# Reading the interface between a minibinder and a four-helix bundle

The target was a four-helix bundle protein from Gemmatimonas.

Target sequence: MWQRAQSFAAAVYGATTTMRGRDVVSLRSQLRRASQSIAANIAEGANAAGARDFARYLQISIGSASETESHLDLARRTSVVDDAVAMPLIDEVVEIRRMLIVLRRRVLAG

Its site spanned the N-terminus (Met1 to Arg4), a stretch from Ile42 to Phe54, and the C-terminal helix from Glu95 to Val107. The binder had 63 residues and initially lacked a reliably modelled pose.

Starting sequence: MSEVIDNLLSGAIEDEDEELIDIIVSLPSDEEKRKKRKEKLLKEAEKRGSKRAAKIAIELLNQ

Predicted structure:
């Protein structure tokens, strides 16, 4: 899971390299920030002192995954990122979010 | 080392939850902690006679 989140952030970085100019630079920055935040919060959570803090970091990571999906969908609908590039990324972030939800539920169940 | 993660791994092994085992073992940590998690998974799989947990352990050791 965590390694997939790292690889996903790298793929988003690569997919957004062609997003140049004032009209798209904000969306590119938000995509890169949100996608990198997924793996970062998993790592913070894994170093947390207790289950409550771990679940809190996992929730932030879930939110970042949802934000990344939203930005990818916008990039696709506006043709800023090609469907052939955006759709696999959307599929991957949805799967990463699913795994985060599973882990968070188990952390809270004790 | 976090006792939270160790307890999660033990429970996932008891439940033979292959997906949850893979999620937990892949969590970021130093190489020594990852090795210990993989060794724990293998030992618990052998103890329980779980072929599914043993298969996951072998795959993770080959990474």
């Amino acid at each position: 899971m965590w390694q997939r989140a790292q690889s996903f952030a790298a793929a988003v970085y690569g997919a957004t390299t062609t997003m140049r100019g004032r009209d798209v630079v904000s969306l590119r920055s938000q995509l890169r920030r949100a996608s990198q935040s997924i793996a970062a919060n998993i790592a913070e959570g894994a170093n947390a002192a207790g289950a409550r803090d771990f679940a809190r970091y996992l929730q932030i990571s879930i939110g970042s995954a949802s934000e990344t999906e939203s930005h990818l969908d916008l990039a696709r609908r506006t043709s800023v990122v090609d469907d052939a590039v955006a759709m696999p990324l959307i599929d991957e972030v949805v799967e990463i979010r699913r795994m985060l939800i599973v882990l968070r539920r188990r952390v809270l169940a004790g | 080392m976090s006792e939270v993660i160790d307890n999660l791994l033990s429970g996932a092994i008891e439940d033979e939850d292959e997906e949850l085992i893979d999620i937990i073992v892949s969590l970021p940590s130093d190489e020594e902690k990852r090795k210990k998690r993989k060794e724990k998974l293998l030992k618990e799989a052998e103890k329980r006679g779980s072929k599914r947990a043993a298969k996951i352990a072998i795959e993770l050791l080959n990474q």

All structures and changes in binding were predicted, and none was measured. Each step mutated the current lead, the best binder design so far.

## 1. Ser26Asp

Ser26Asp was expected to enhance affinity greatly and became the current lead. The binder now had a defined pose, in which loop residue Asp26 hydrogen-bonded to the backbone of target Met1, Trp2 and Gln3 and to the Gln3 side chain. A carboxylate probably suited the exposed backbone NH groups there.

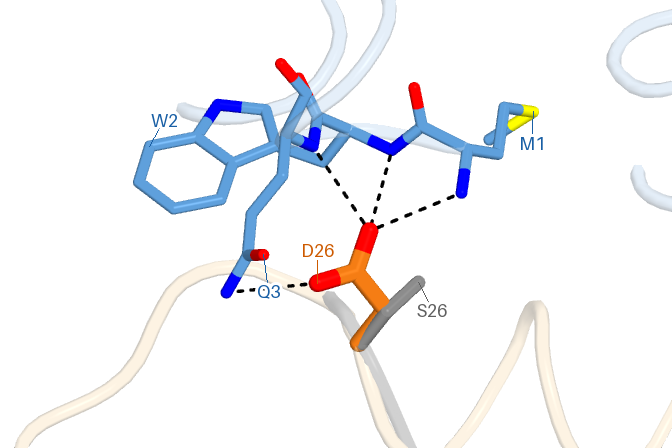
Ser26Asp with target Met1, Trp2 and Gln3; close-ups show the old side chain in gray, the new in orange and target residues in blue. Throughout, dashed lines are the polar contacts of just the one model drawn; the text counts only contacts that most of the models share.

## 2. Pro28Val

Pro28Val gave a poorer predicted binder. The loop proline had rested against target Trp2, Ile42, Ala43 and Ala46, whereas valine only grazed Trp2 and Ala46. Binder Asp26 gained contact with target Met1 but lost its hydrogen bond to Gln3, which may have contributed.

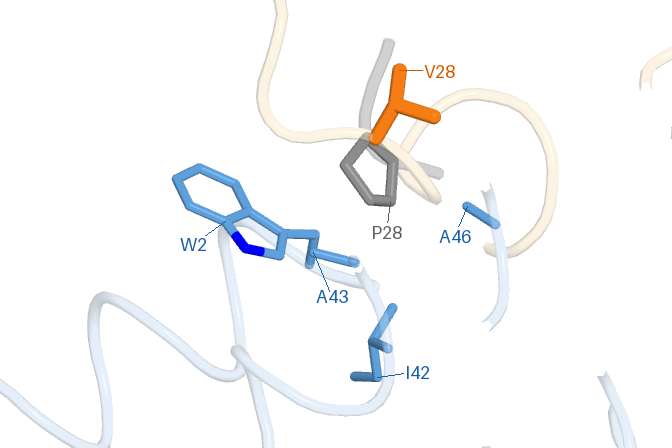
Pro28Val with target Trp2, Ile42, Ala43 and Ala46.

## 3. Ile23Gly + Leu27Val

Ile23Gly + Leu27Val was expected to reduce affinity sharply, and left no dependable pose. Ile23, in binder helix 2, had contacted target Met1, Met99 and Leu103, while loop residue Leu27 had met Phe54. Both mutations removed hydrophobic surface, so neither could be blamed alone.

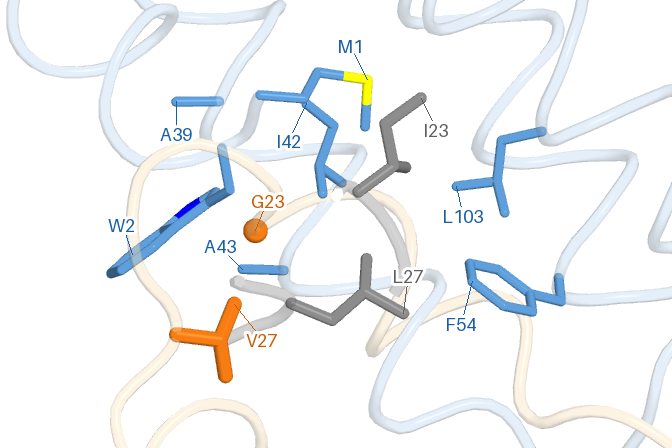
Ile23Gly + Leu27Val, laid onto the earlier pose, with target residues including Met1, Phe54 and Leu103.

## 4. Met1Phe + Leu8Asp

With Met1Phe + Leu8Asp, the design was expected to be a much weaker binder. Binder Met1 had lain against target Ala46, Asn47, Ala48 and Phe54, and Leu8, in helix 1, against Phe54, Arg106 and Val107. The pose became uncertain, perhaps through charge in a greasy patch, the rigid new ring, or both.

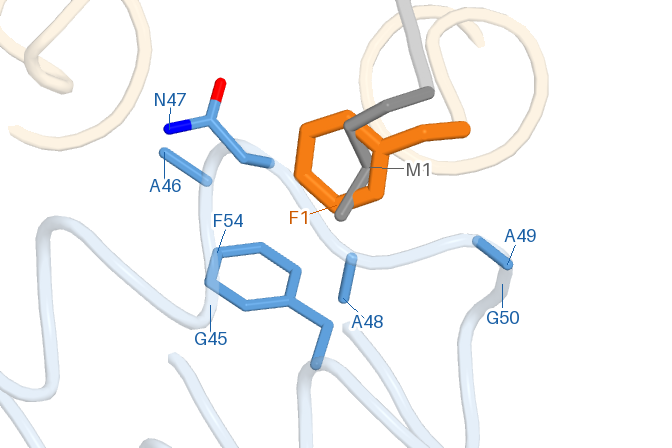
Met1Phe with target residues Gly45 to Gly50 and Phe54.

## 5. Leu8Ser

Leu8Ser lowered predicted affinity. Serine still touched target Arg106 but no longer reached Phe54 or Val107, although binder Leu20 gained contact with Leu103. The loss suggested that position 8 needed a nonpolar side chain.

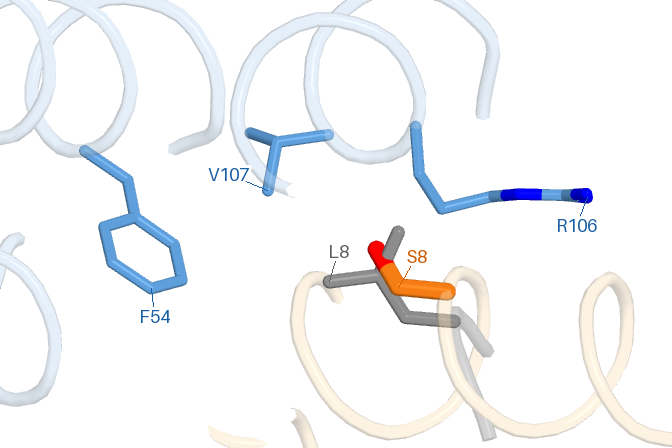
Leu8Ser with target Phe54, Arg106 and Val107.

## 6. Ser29Glu

Ser29Glu left predicted affinity essentially unchanged and was not kept. The loop serine had made no consistent target contact, and glutamate merely brushed target Asn47, so the new charge apparently found no useful partner.

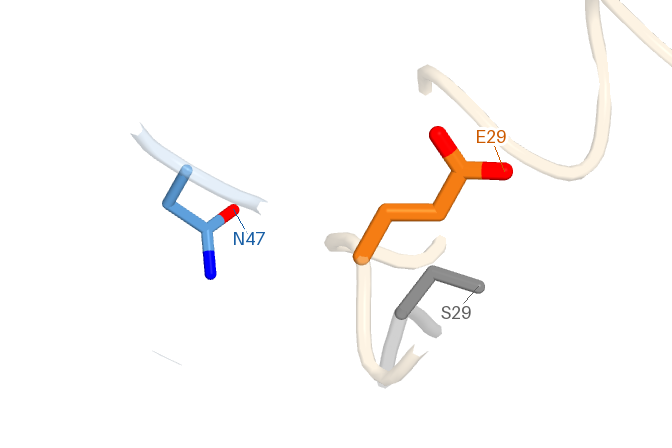
Ser29Glu with target Asn47.

## 7. Ala12Asp

Ala12Asp produced a far poorer predicted binder, with no well-defined pose. Ala12, in helix 1, had only skimmed target Arg106, too little to explain the loss. Possibly the larger, charged aspartate did not fit or destabilized the helix.

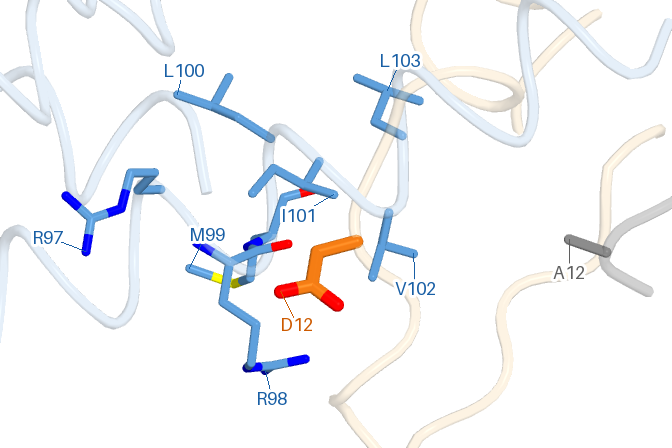
Ala12Asp, laid onto the earlier pose, with target residues Arg97 to Leu103.

## 8. Pro28Leu

Pro28Leu was expected to reduce affinity severely. The proline's contacts with target Trp2, Ile42, Ala43 and Ala46 gave way to an unreliable pose. As with valine, hydrophobicity was not enough, and leucine may have been too bulky for this loop position.

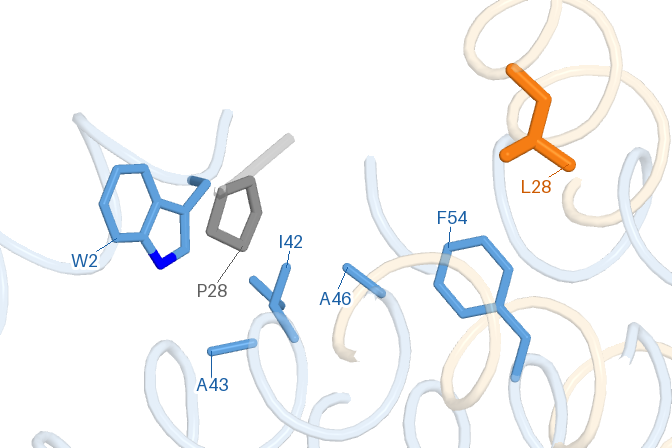
Pro28Leu, laid onto the earlier pose, with target Trp2, Ile42, Ala43, Ala46 and Phe54.

## 9. Glu19Val

The Glu19Val variant was expected to be a far weaker binder, and its placement was uncertain. Glu19, in helix 2, had formed a salt bridge with target Arg98 while lying near the like-charged Glu95. The bridge, which valine could not make, seemingly outweighed that repulsion.

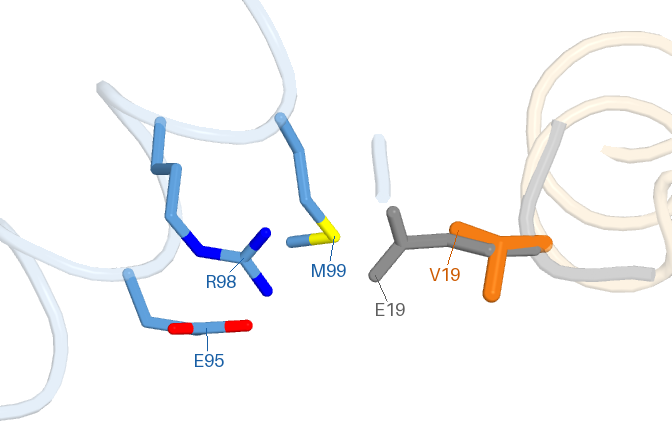
Glu19Val with target Glu95, Arg98 and Met99.

## 10. Pro28Asn

Pro28Asn was expected to enhance affinity greatly and became the current lead. Asparagine gave up the proline's packing, only grazing target Trp2, Ala46 and Asn47. However, binder Asp26 gained packing against target Met1 and backbone-to-backbone hydrogen bonds with Met1 and Trp2.

Asparagine tolerates unusual backbone angles and may have let the loop settle against the N-terminus. Valine had brought some of the same gains, but at the cost of the Gln3 hydrogen bond, which asparagine preserved.

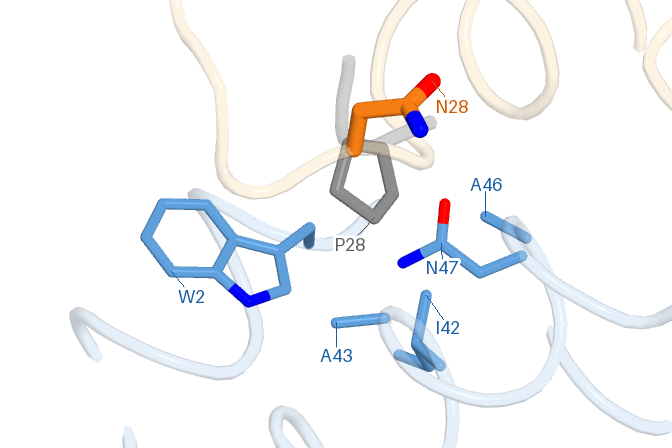
Pro28Asn with target Trp2, Ile42, Ala43, Ala46 and Asn47.

## 11. Gly11Ala + Leu27Gln

Gly11Ala + Leu27Gln made a much poorer predicted binder, lacking a trustworthy pose. The backbone of Gly11, in helix 1, had hydrogen-bonded to target Arg106, and Leu27 had contacted Phe54. An added methyl could have disturbed the former and a polar amide the latter, but the effects were not separated.

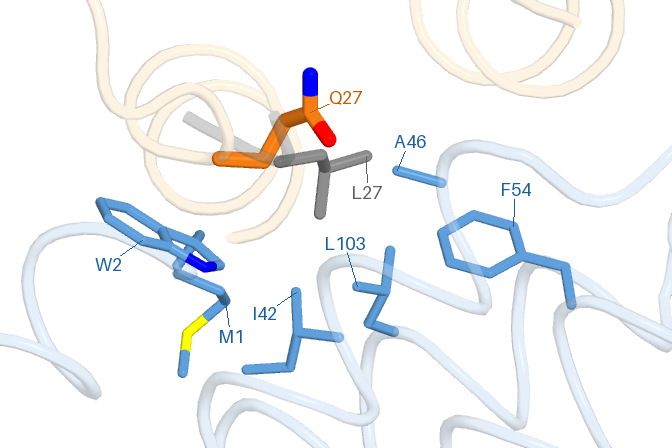
Leu27Gln with target residues including Trp2, Ile42 and Phe54.

## 12. Asn28Tyr

Asn28Tyr was expected to reduce affinity steeply. Tyrosine pressed against target Ala46, which asparagine had only brushed, but binder Asp26 lost its packing with Met1 and Trp2 and its hydrogen bond to Gln3. The large ring probably displaced the loop, trading valuable contacts for a minor one.

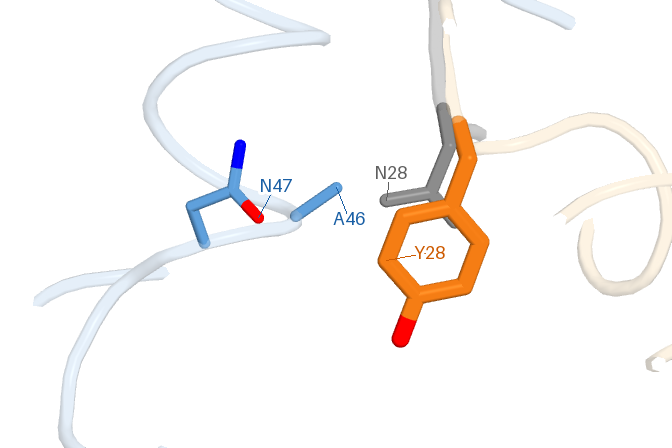
Asn28Tyr with target Ala46 and Asn47.

## 13. Leu8Val

Leu8Val was neither a better nor a poorer predicted binder, so leucine stayed. Valine retained the contacts with target Arg106 and Val107, though binder Met1 lost touch with Asn47. Taken with the serine result, this suggested that nonpolar character mattered more here than exact length.

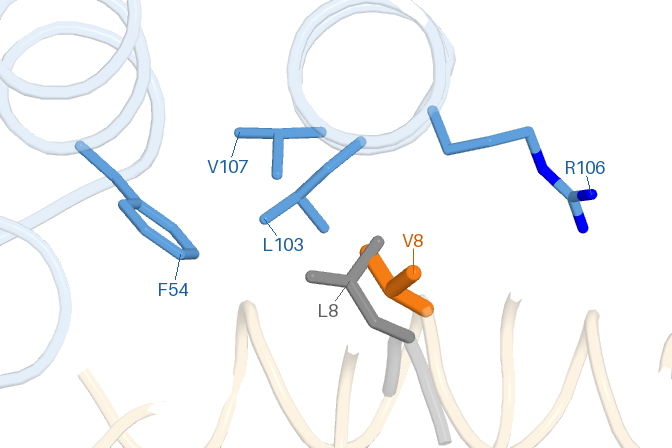
Leu8Val with target Phe54, Leu103, Arg106 and Val107.

## 14. Leu20Met + Ser50Lys

Leu20Met + Ser50Lys was expected to be a stronger binder, and both mutations entered the current lead. In helix 2, Leu20 had contacted target Arg106, while the longer, flexible methionine also reached Val102 and Leu103. Loop position 50 had no lasting target contact before or after. The added packing was a plausible cause, although neither mutation was tested alone.

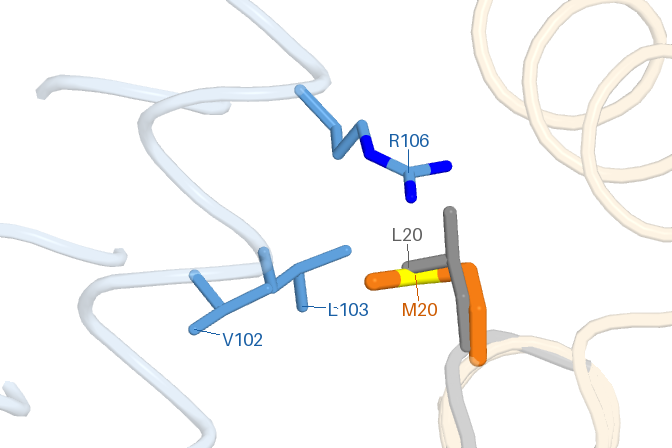
Leu20Met with target Val102, Leu103 and Arg106.

## 15. Asp15Asn

Predicted affinity held steady with Asp15Asn, which was not carried forward. Asp15, in helix 1, had just reached target Arg106, and asparagine lost that contact. So marginal an encounter apparently contributed little, despite the opposite charges.

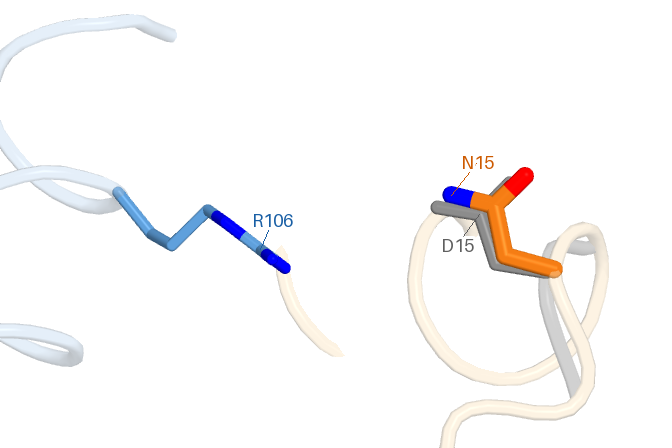
Asp15Asn with target Arg106.

## 16. Ser2Leu + Asp26Arg

Ser2Leu + Asp26Arg was expected to weaken binding greatly. Binder position 2, in a loop, made no consistent target contact in either form. Arg26 paired its backbone with target Met1 to Gln3 and still hydrogen-bonded to Gln3, but lost aspartate's side-chain bonds to that backbone and its packing with Met1 and Trp2.

New contacts from binder Glu19, Ile23 and Leu27 did not compensate. Replacing a hydrogen-bond acceptor with a donor was the likelier cause, though it was not isolated.

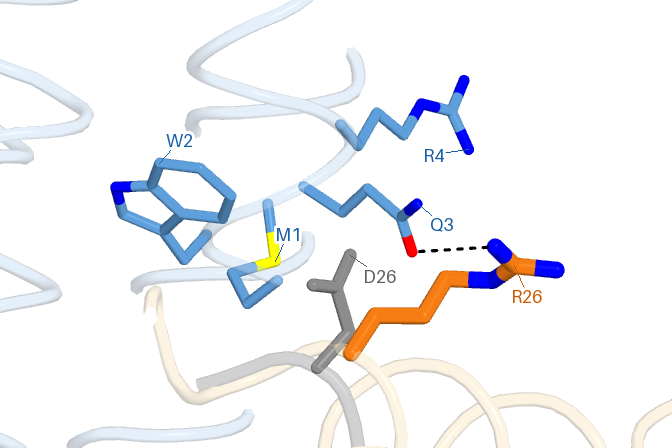
Asp26Arg with target Met1, Trp2, Gln3 and Arg4.

## 17. Lys33Glu

Lys33Glu made no appreciable difference to predicted affinity, and lysine was retained. This helix 3 residue had only skimmed target Asn47, and glutamate made no stable contact. The position was probably too peripheral for charge reversal to matter.

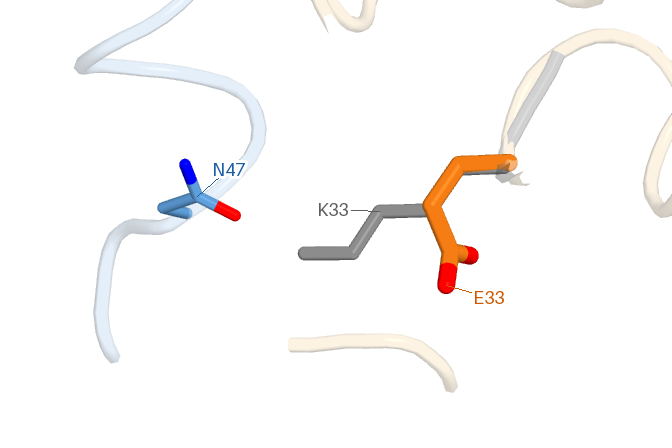
Lys33Glu with target Asn47.

## 18. Arg34Ile

Arg34Ile yielded a much poorer predicted binder. Arg34, in helix 3, had lain against target Trp2 and Gln3, whereas the shorter isoleucine held neither. Binder Asp26 also lost hydrogen bonds to Gln3 and the Trp2 backbone, suggesting that arginine had braced the loop's grip.

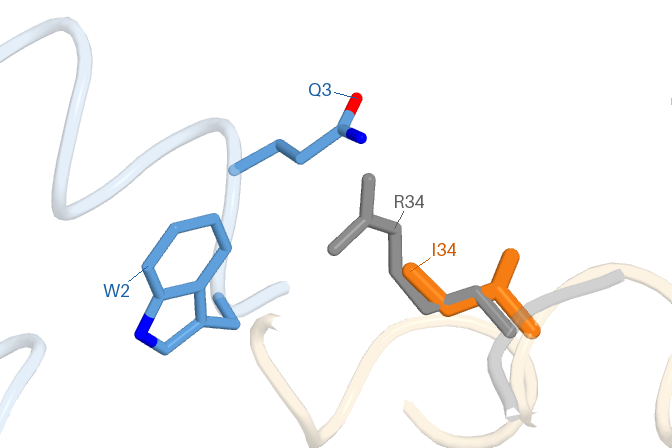
Arg34Ile with target Trp2 and Gln3.

## What the predictions favored

The best design, from step 14, carried Leu20Met + Ser26Asp + Pro28Asn + Ser50Lys. It had a confidently modelled interface and was expected to be a far stronger binder than the starting design.

Final sequence: MSEVIDNLLSGAIEDEDEEMIDIIVDLNSDEEKRKKRKEKLLKEAEKRGKKRAAKIAIELLNQ

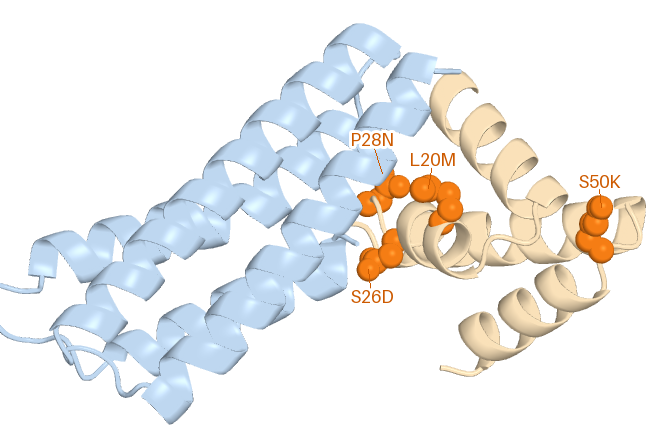
The final complex, with the target in pale blue, the binder in pale orange and side chains differing from the start as orange spheres.

The predictions favored a hydrogen-bonding clamp on the target's N-terminus: aspartate at binder position 26, supported by Arg34 and a small, polar Asn28. Valine, leucine and tyrosine at 28 were all disfavored.

They also favored nonpolar cover, with leucine or valine at binder position 8 against target Val107 and Arg106. Met20 and Ile23 covered the patch around target Leu103, and Leu27 met Phe54, although these binder positions were changed only in paired mutations. Binder Glu19 and Asp17 formed salt bridges with target Arg98 and Arg106 respectively, of which only the first was tested.

Changes to avoid included serine at binder position 8, aspartate at 12, valine at 19 and anything that loosened Asp26's hold. Charge changes at peripheral positions 15, 29 and 33 offered no predicted benefit.